Side-chain changes in a nanobody directed at a Bacillota transglycosylase

The site on this Bacillota transglycosylase posed a mixed chemical problem. Its strands presented nonpolar side chains and open backbone groups, while the neighbouring helices carried both small and charged residues.

Target sequence: MLAVCDGNNGCNQEFNLEKLEIEQLDDGIEKTYFKCPNCGKEFIAFYTDEAIRNKQKKIRKLKDANKIERLKKHTAIDMNVLRKRIEQEVI

Starting nanobody (VHH) sequence: EVQLVESGGGLVQTGGSLRLSCTASGSIDDFDLIGWYRQVPGTQYELVAGIFNRGLRLYEDSVKGRFTISRDNAKNTLYLQMNSLKPEDTGMYYCAGYYFGPYLDSWGQGTQVTVSS

Backbone model:
Amino acid sequence: MLAVCDGNNGCNQEFNLEKLEIEQLDDGIEKTYFKCPNCGKEFIAFYTDEAIRNKQKKIRKLKDANKIERLKKHTAIDMNVLRKRIEQEVI
Amino acid sequence: EVQLVESGGGLVQTGGSLRLSCTASGSIDDFDLIGWYRQVPGTQYELVAGIFNRGLRLYEDSVKGRFTISRDNAKNTLYLQMNSLKPEDTGMYYCAGYYFGPYLDSWGQGTQVTVSS
């Protein structure tokens, strides 16, 4: 997949997007993101903590479509709460 | 909830151009990923072009150099400029936006693009 590092603060360079980066933060939090190889700008996809990752593992083991959907929704709520908390603290 | 409405599809000859528009009922920058997906009859949906995290523009390899994604935040509108169209570009084109935290998405109803020989 081809990417362009765009936006008002982007470098406008093209690059091949091949893999996500994972960075370990405090309290068992993982940051998953893309990084522009030309200017180092980070494009954050999501954050997870250990509880969220355990729910993700449980989802992979479930077979009941209704249970899978419900657990995905709960996991998404937790991820949004975590994201907002981290992003407010960084500013 | 943000609603998405596509327009600008149609019938065009090989080598022609179309501009797709996607008007949102709210800010398109609220999405973590917003973009254009297409479905060729009998195939899966594929991301054609997208804007990730309010800045990173993404293009499927077969459309790079021919298609340009852009946005106008004042109009809450996402655009896909499609140049040098080929019969292979024929399909239903959807505007879709994703919120990664909640794993929620919003999809338009689609606009047909048909490229004749």

Residues were numbered sequentially along each chain, without an antibody scheme. All structures and binding effects came from computation, and none was measured. Each candidate was made from, and compared with, the best design so far, called the reference. The starting nanobody was the first reference.

1. The predicted interface with F52→Q was far worse than that of the reference. In CDR2, F52 had rested against target F34, F43, I44 and A45, whereas the candidate could not be placed reliably. A polar amide probably suited this nonpolar patch poorly.

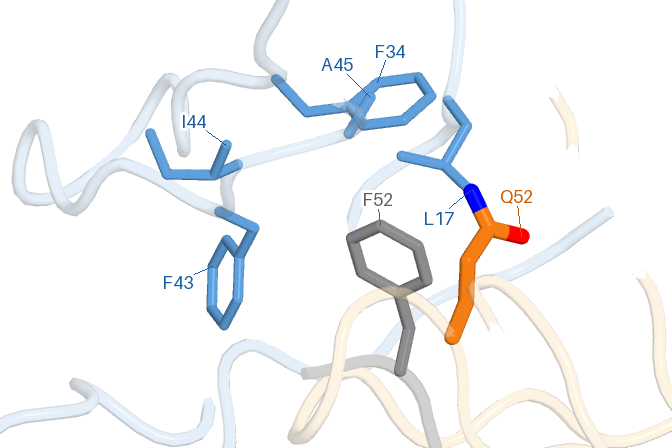
F52→Q beside target F34, F43, I44 and A45, with the old side chain gray, the new one orange and target residues blue. Only one of the repeated predictions is pictured each time, with dashes for its possible hydrogen bonds; the text follows the consensus of the predictions, so the two can differ.

2. The R57→N candidate showed reduced predicted binding. CDR2 residue R57 had made a backbone hydrogen bond with target V4 and a salt bridge with target D6. No dependable complex emerged, so the loss of arginine could not be separated from any penalty peculiar to asparagine.

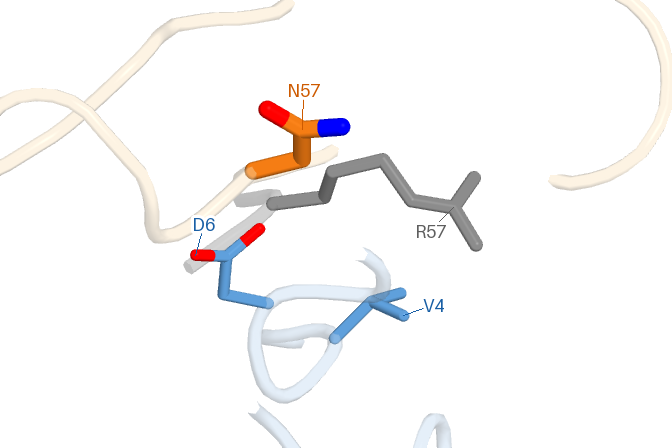
R57→N beside target V4 and D6.

3. With N53→G, R57→L and Y103→D swapped in, the nanobody ended up a much stronger predicted binder. In CDR2, G53 gave up a hydrogen bond to the backbone of target I44, while L57 kept the backbone bond to target V4 without the salt bridge. In CDR3, position 103 traded packing against target A76 and M79 for a backbone hydrogen bond to target K72. Framework E1 gained a salt bridge to target K73, although near the like-charged target E69. Aspartate plausibly suited this lysine-bearing helix, but no change was isolated. The candidate became the reference.

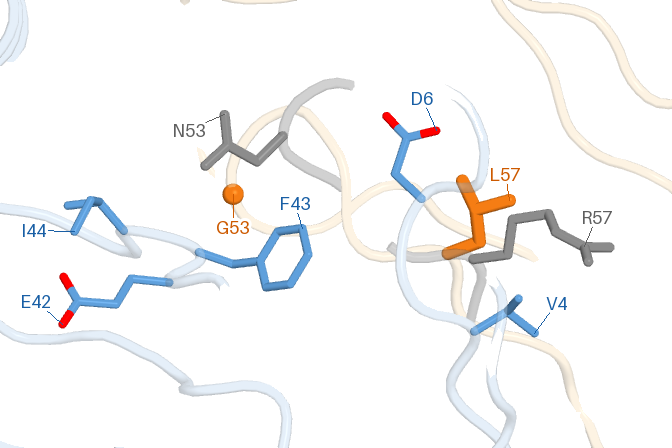
R57→L and N53→G beside target V4, D6, F43 and I44.

4. The modelled interface with L58→F was likely worse than that of the reference. At this CDR2 position, leucine and phenylalanine both touched target M1, A3 and L17, so the contacts did not explain the decline.

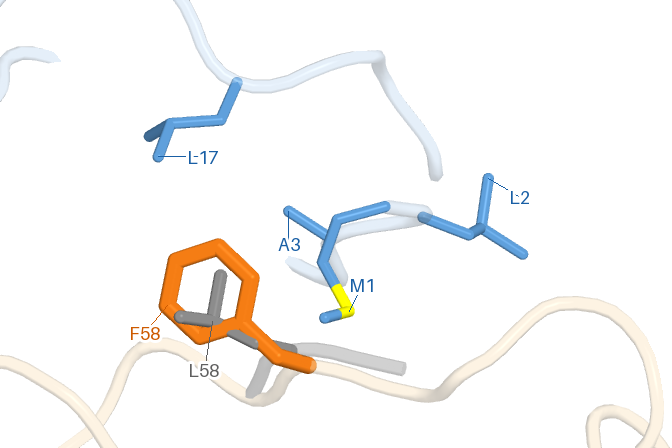
L58→F beside target M1, A3 and L17.

5. The candidate carrying R54→Q, F100→I and P102→E showed greatly reduced predicted binding. CDR2 position 54 lost its hydrogen bond to the backbone of target I44 and its contact with target R83. In CDR3, I100 touched target F46 but no longer A45, and E102 replaced packing against target K72, T75 and A76 with a hydrogen bond to target N80. Binder E1 also lost its salt bridge, suggesting a loosened hold on the helix.

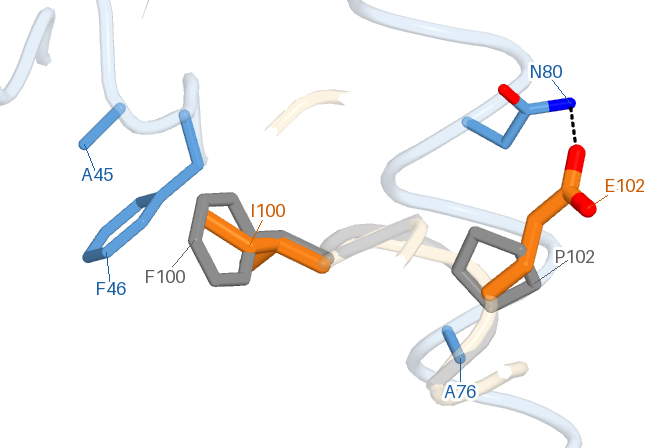
P102→E and F100→I beside target A45, F46, A76 and N80, with the old binder superposed on the new pose.

6. Introducing D29→S, F52→L and F100→L gave a stronger predicted binder. CDR1 position 29 only grazed target R83, before and after. Position 52 moved from target L20, F43 and A45 to target F34, and L100 kept target F46 while releasing A45. The smaller nonpolar side chains may have fitted more easily, although the contacts offered no clear explanation. All three changes entered the reference.

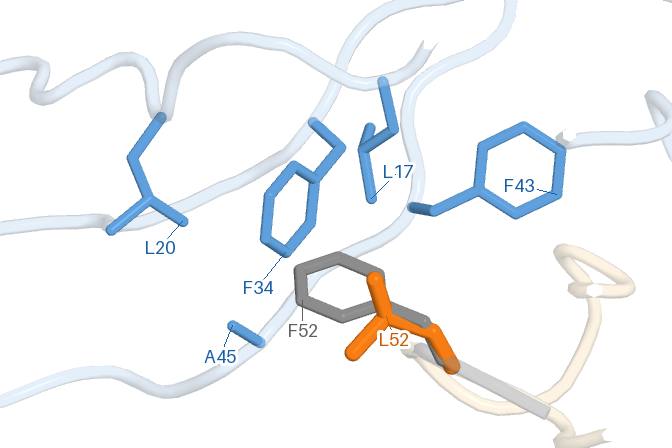
F52→L beside target L20, F34, F43 and A45.

7. The computed interface with G53→M, L58→F and D103→E was far worse than that of the reference. Where glycine had made little contact, M53 lay against target F34, F43, I44 and A45. F58 lost target A3, and E103 kept the backbone bond to target K72. The nanobody shifted, and its Y59 lost a backbone hydrogen bond to target L2. Added bulk may have pushed CDR2 off the strand.

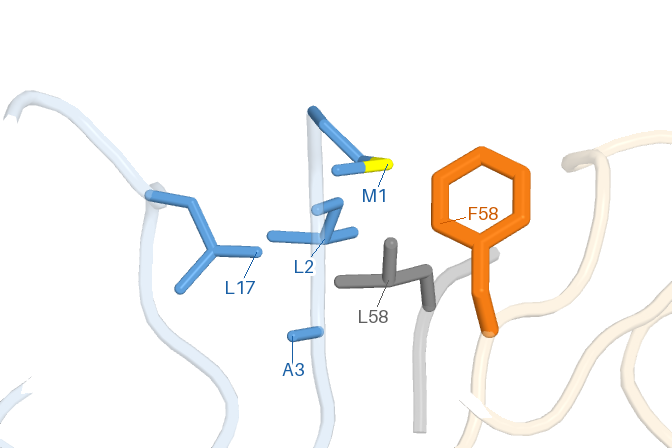
L58→F beside target M1, L2, A3 and L17.

8. The L52→F, G53→L and R54→V candidate showed sharply reduced predicted binding. L53 settled against target F43 and A45, position 52 moved from target F34 to L17 and L20, and V54 kept no lasting contact. Binder D103 gained a salt bridge to target K72, but D30 in CDR1 lost those to target R83 and K84. Crowding in CDR2 was again a possible cause.

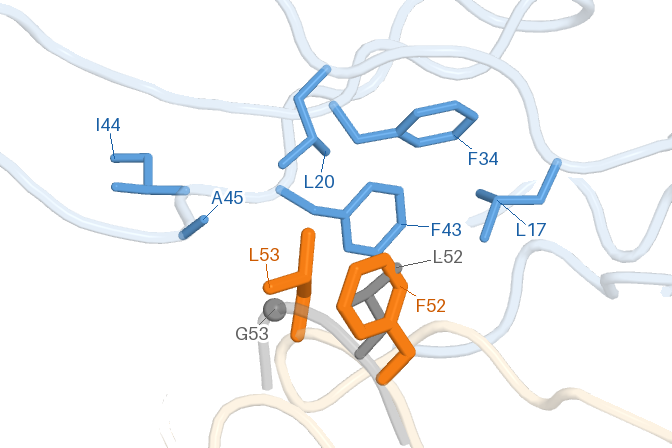
G53→L and L52→F beside target L17, L20, F34, F43 and A45.

9. With R54→K, L58→P and P102→Q, the nanobody ended up a far weaker predicted binder. The old residues had touched target I44 and R83, target M1 and A3, and the target helix, respectively, and no reliable arrangement replaced these contacts. Proline at 58 may have distorted the backbone between binder L57 and Y59, both bonded to the target strand.

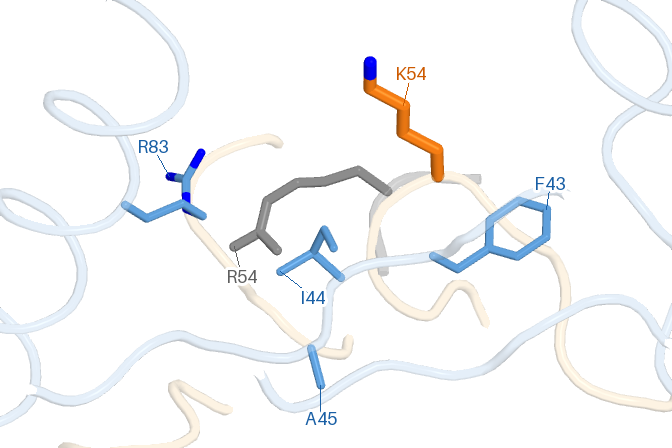
R54→K beside target I44 and R83, with the candidate superposed on the earlier design's pose.

10. The predicted interface with P102→A was likely better than that of the reference. Proline had touched target K72, T75, A76 and M79, of which alanine kept T75 and A76. The adjacent binder D103 now lay against target K72 and formed a salt bridge with it. Removing the proline ring may have let CDR3 settle into this pairing. The candidate became the reference.

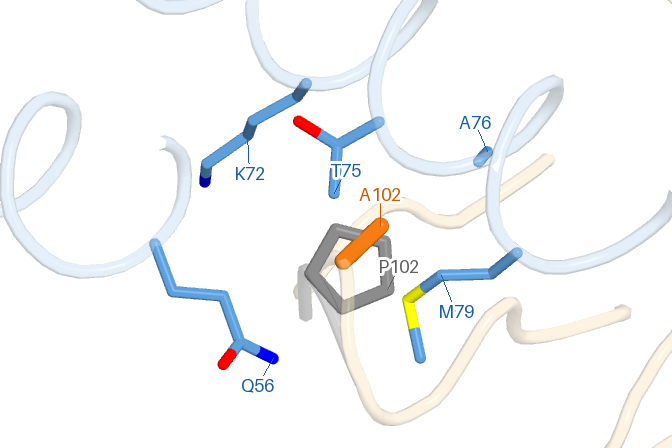
P102→A beside target K72, T75, A76 and M79.

11. The L100→Y candidate showed reduced predicted binding. Both side chains met target F46, but D32 in CDR1 lost contact with target A45. The larger, hydroxyl-bearing ring may have disturbed the neighbouring loop.

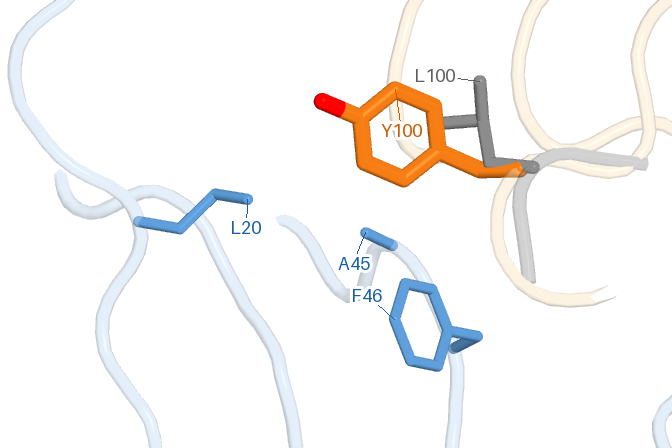
L100→Y beside target L20, A45 and F46.

12. Swapping in D32→V, L52→R and L57→V left a much weaker predicted binder. The replaced residues had engaged target A45, F34 and the V4 backbone, respectively, and the candidate had no trustworthy placement. A charge facing the nonpolar patch at position 52 was a plausible cause, consistent with candidate 1 but not isolated here.

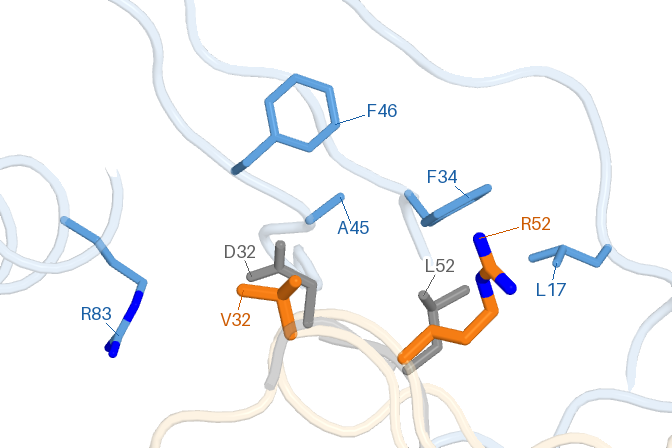
L52→R and D32→V beside target F34, A45 and F46, with the candidate superposed on the earlier design's pose.

13. The modelled interface with A102→G was far worse than that of the reference. Alanine had sat against target T75 and A76, whereas glycine merely brushed the helix, and binder E1 lost its packing against target K73. The methyl group probably supplied both contact and some restraint on the loop.

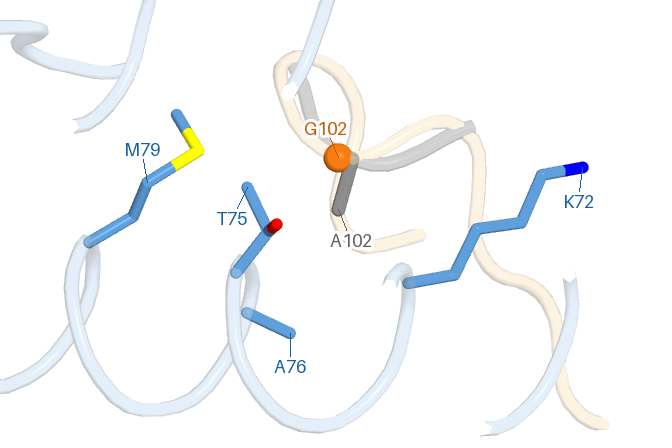
A102→G beside target K72, T75, A76 and M79.

14. The L52→V, G55→L and L58→P candidate showed greatly reduced predicted binding. L52 had touched target F34, G55 had skimmed target V4, D6 and F43, and L58 had covered target M1 and A3. The new complex was too uncertain to interpret, although proline within the paired CDR2 segment was again suspect.

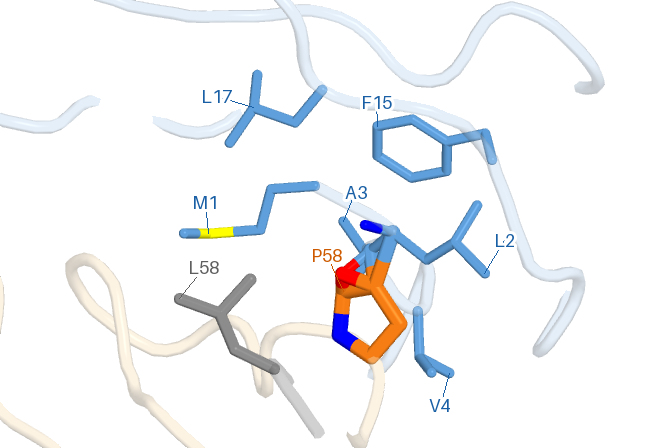
L58→P beside target M1, L2, A3 and V4.

15. With D30→G, D32→N and D103→Y, the nanobody became a far weaker predicted binder. G30 lost the hydrogen bond to target N80 and the salt bridges to target R83 and K84. N32 scarcely reached target A45, and Y103 lost hold of target K72. Binder E1 and L52 also parted from target K73 and F34. Removing three carboxylates probably undid the charge match with the basic helix.

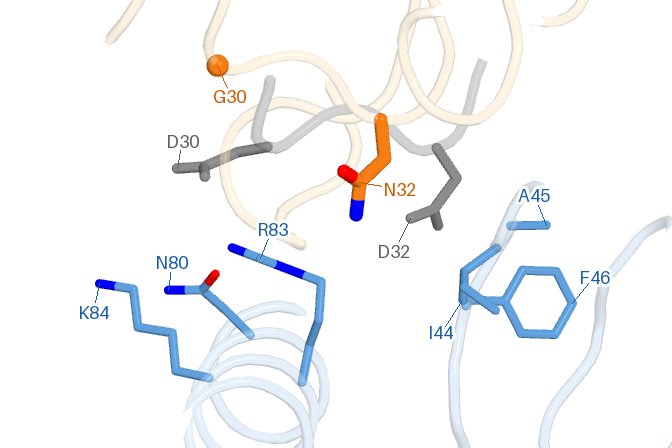
D32→N and D30→G beside target A45, N80, R83 and K84.

16. The computed interface with D30→G, L57→A and L100→V was far worse than that of the reference. D30 had paired with target R83 and K84, L57 with the target V4 backbone, and L100 had touched target F46. No credible binding mode remained. The loss of D30, shared with candidate 15, may have contributed.

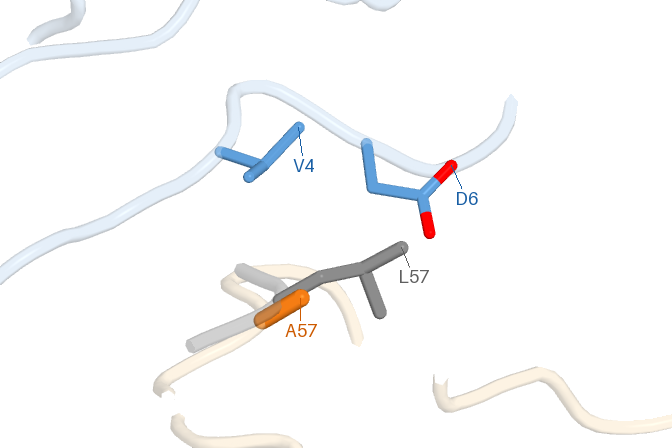
L57→A beside target V4 and D6.

17. The D32→L, L58→A and L104→K candidate showed much lower predicted binding. D32 had contacted target A45, L58 target M1 and A3, and CDR3 residue L104 target K72 and K73. The candidate's position was uncertain, but lost packing and a lysine facing two target lysines were both possible liabilities.

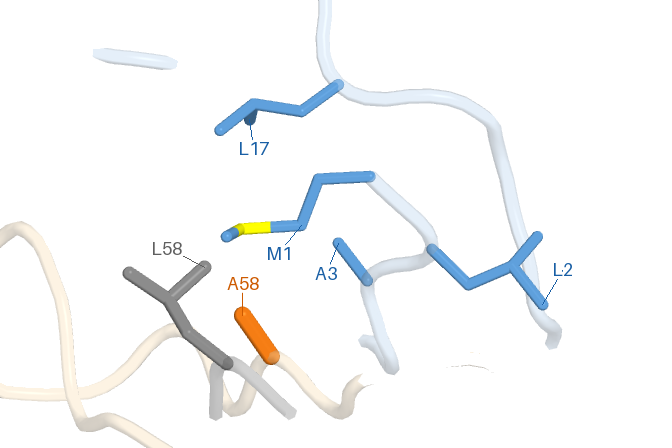
L58→A beside target M1, A3 and L17.

18. Introducing D30→E, L56→F and Y99→V gave a much weaker predicted binder. D30 had held target N80, R83 and K84, L56 in CDR2 had nestled among target A3, F15 and F43, and Y99 in CDR3 had touched target A76. No reliable complex was obtained even though charge was preserved, suggesting that side-chain size and shape also mattered.

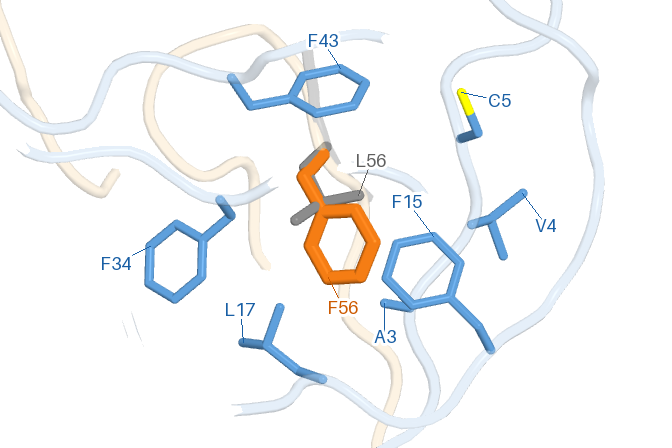
L56→F beside target A3, F15 and F43, with the candidate superposed on the earlier design's pose.

The best design overall was candidate 10, which carried D29→S, F52→L, N53→G, R57→L, F100→L, P102→A and Y103→D. Its interface was modelled with confidence, and it was predicted to bind far better than the starting nanobody.

Final sequence: EVQLVESGGGLVQTGGSLRLSCTASGSISDFDLIGWYRQVPGTQYELVAGILGRGLLLYEDSVKGRFTISRDNAKNTLYLQMNSLKPEDTGMYYCAGYYLGADLDSWGQGTQVTVSS

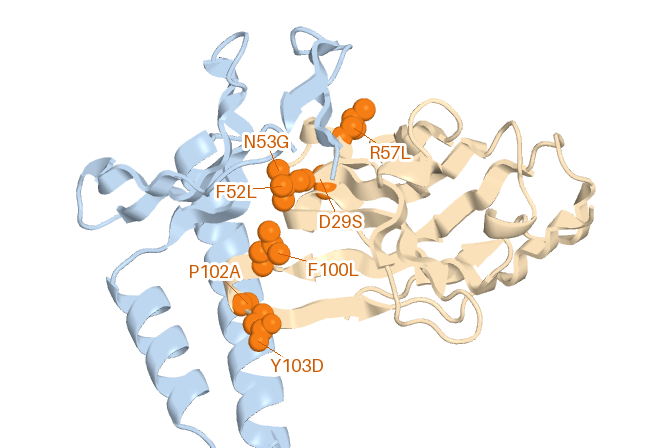
The whole final complex, with the target pale blue, the binder pale orange and side chains differing from the start as orange spheres.

On the target strands, the predictions favored backbone pairing from binder positions 57 and 59 to target V4 and L2, with moderately sized nonpolar side chains nearby. Leucine served at 52 against target F34, at 56 against target A3, F15 and F43, at 58 against target M1 and A3, and at 100 against target F46. Along the helix, they favored alanine at binder position 102 against target T75 and A76, flanked by aspartates at 103 for target K72 and at 30 for target R83 and K84.

Single changes in the binder argued against glutamine at 52, asparagine at 57, phenylalanine at 58, tyrosine at 100, and glycine or proline at 102. With less certainty, because the changes came in groups, the predictions also disfavored bulk at 53, replacement of R54, proline at 58, positive charge at 52 or 104, and removal of the aspartates facing the basic helix.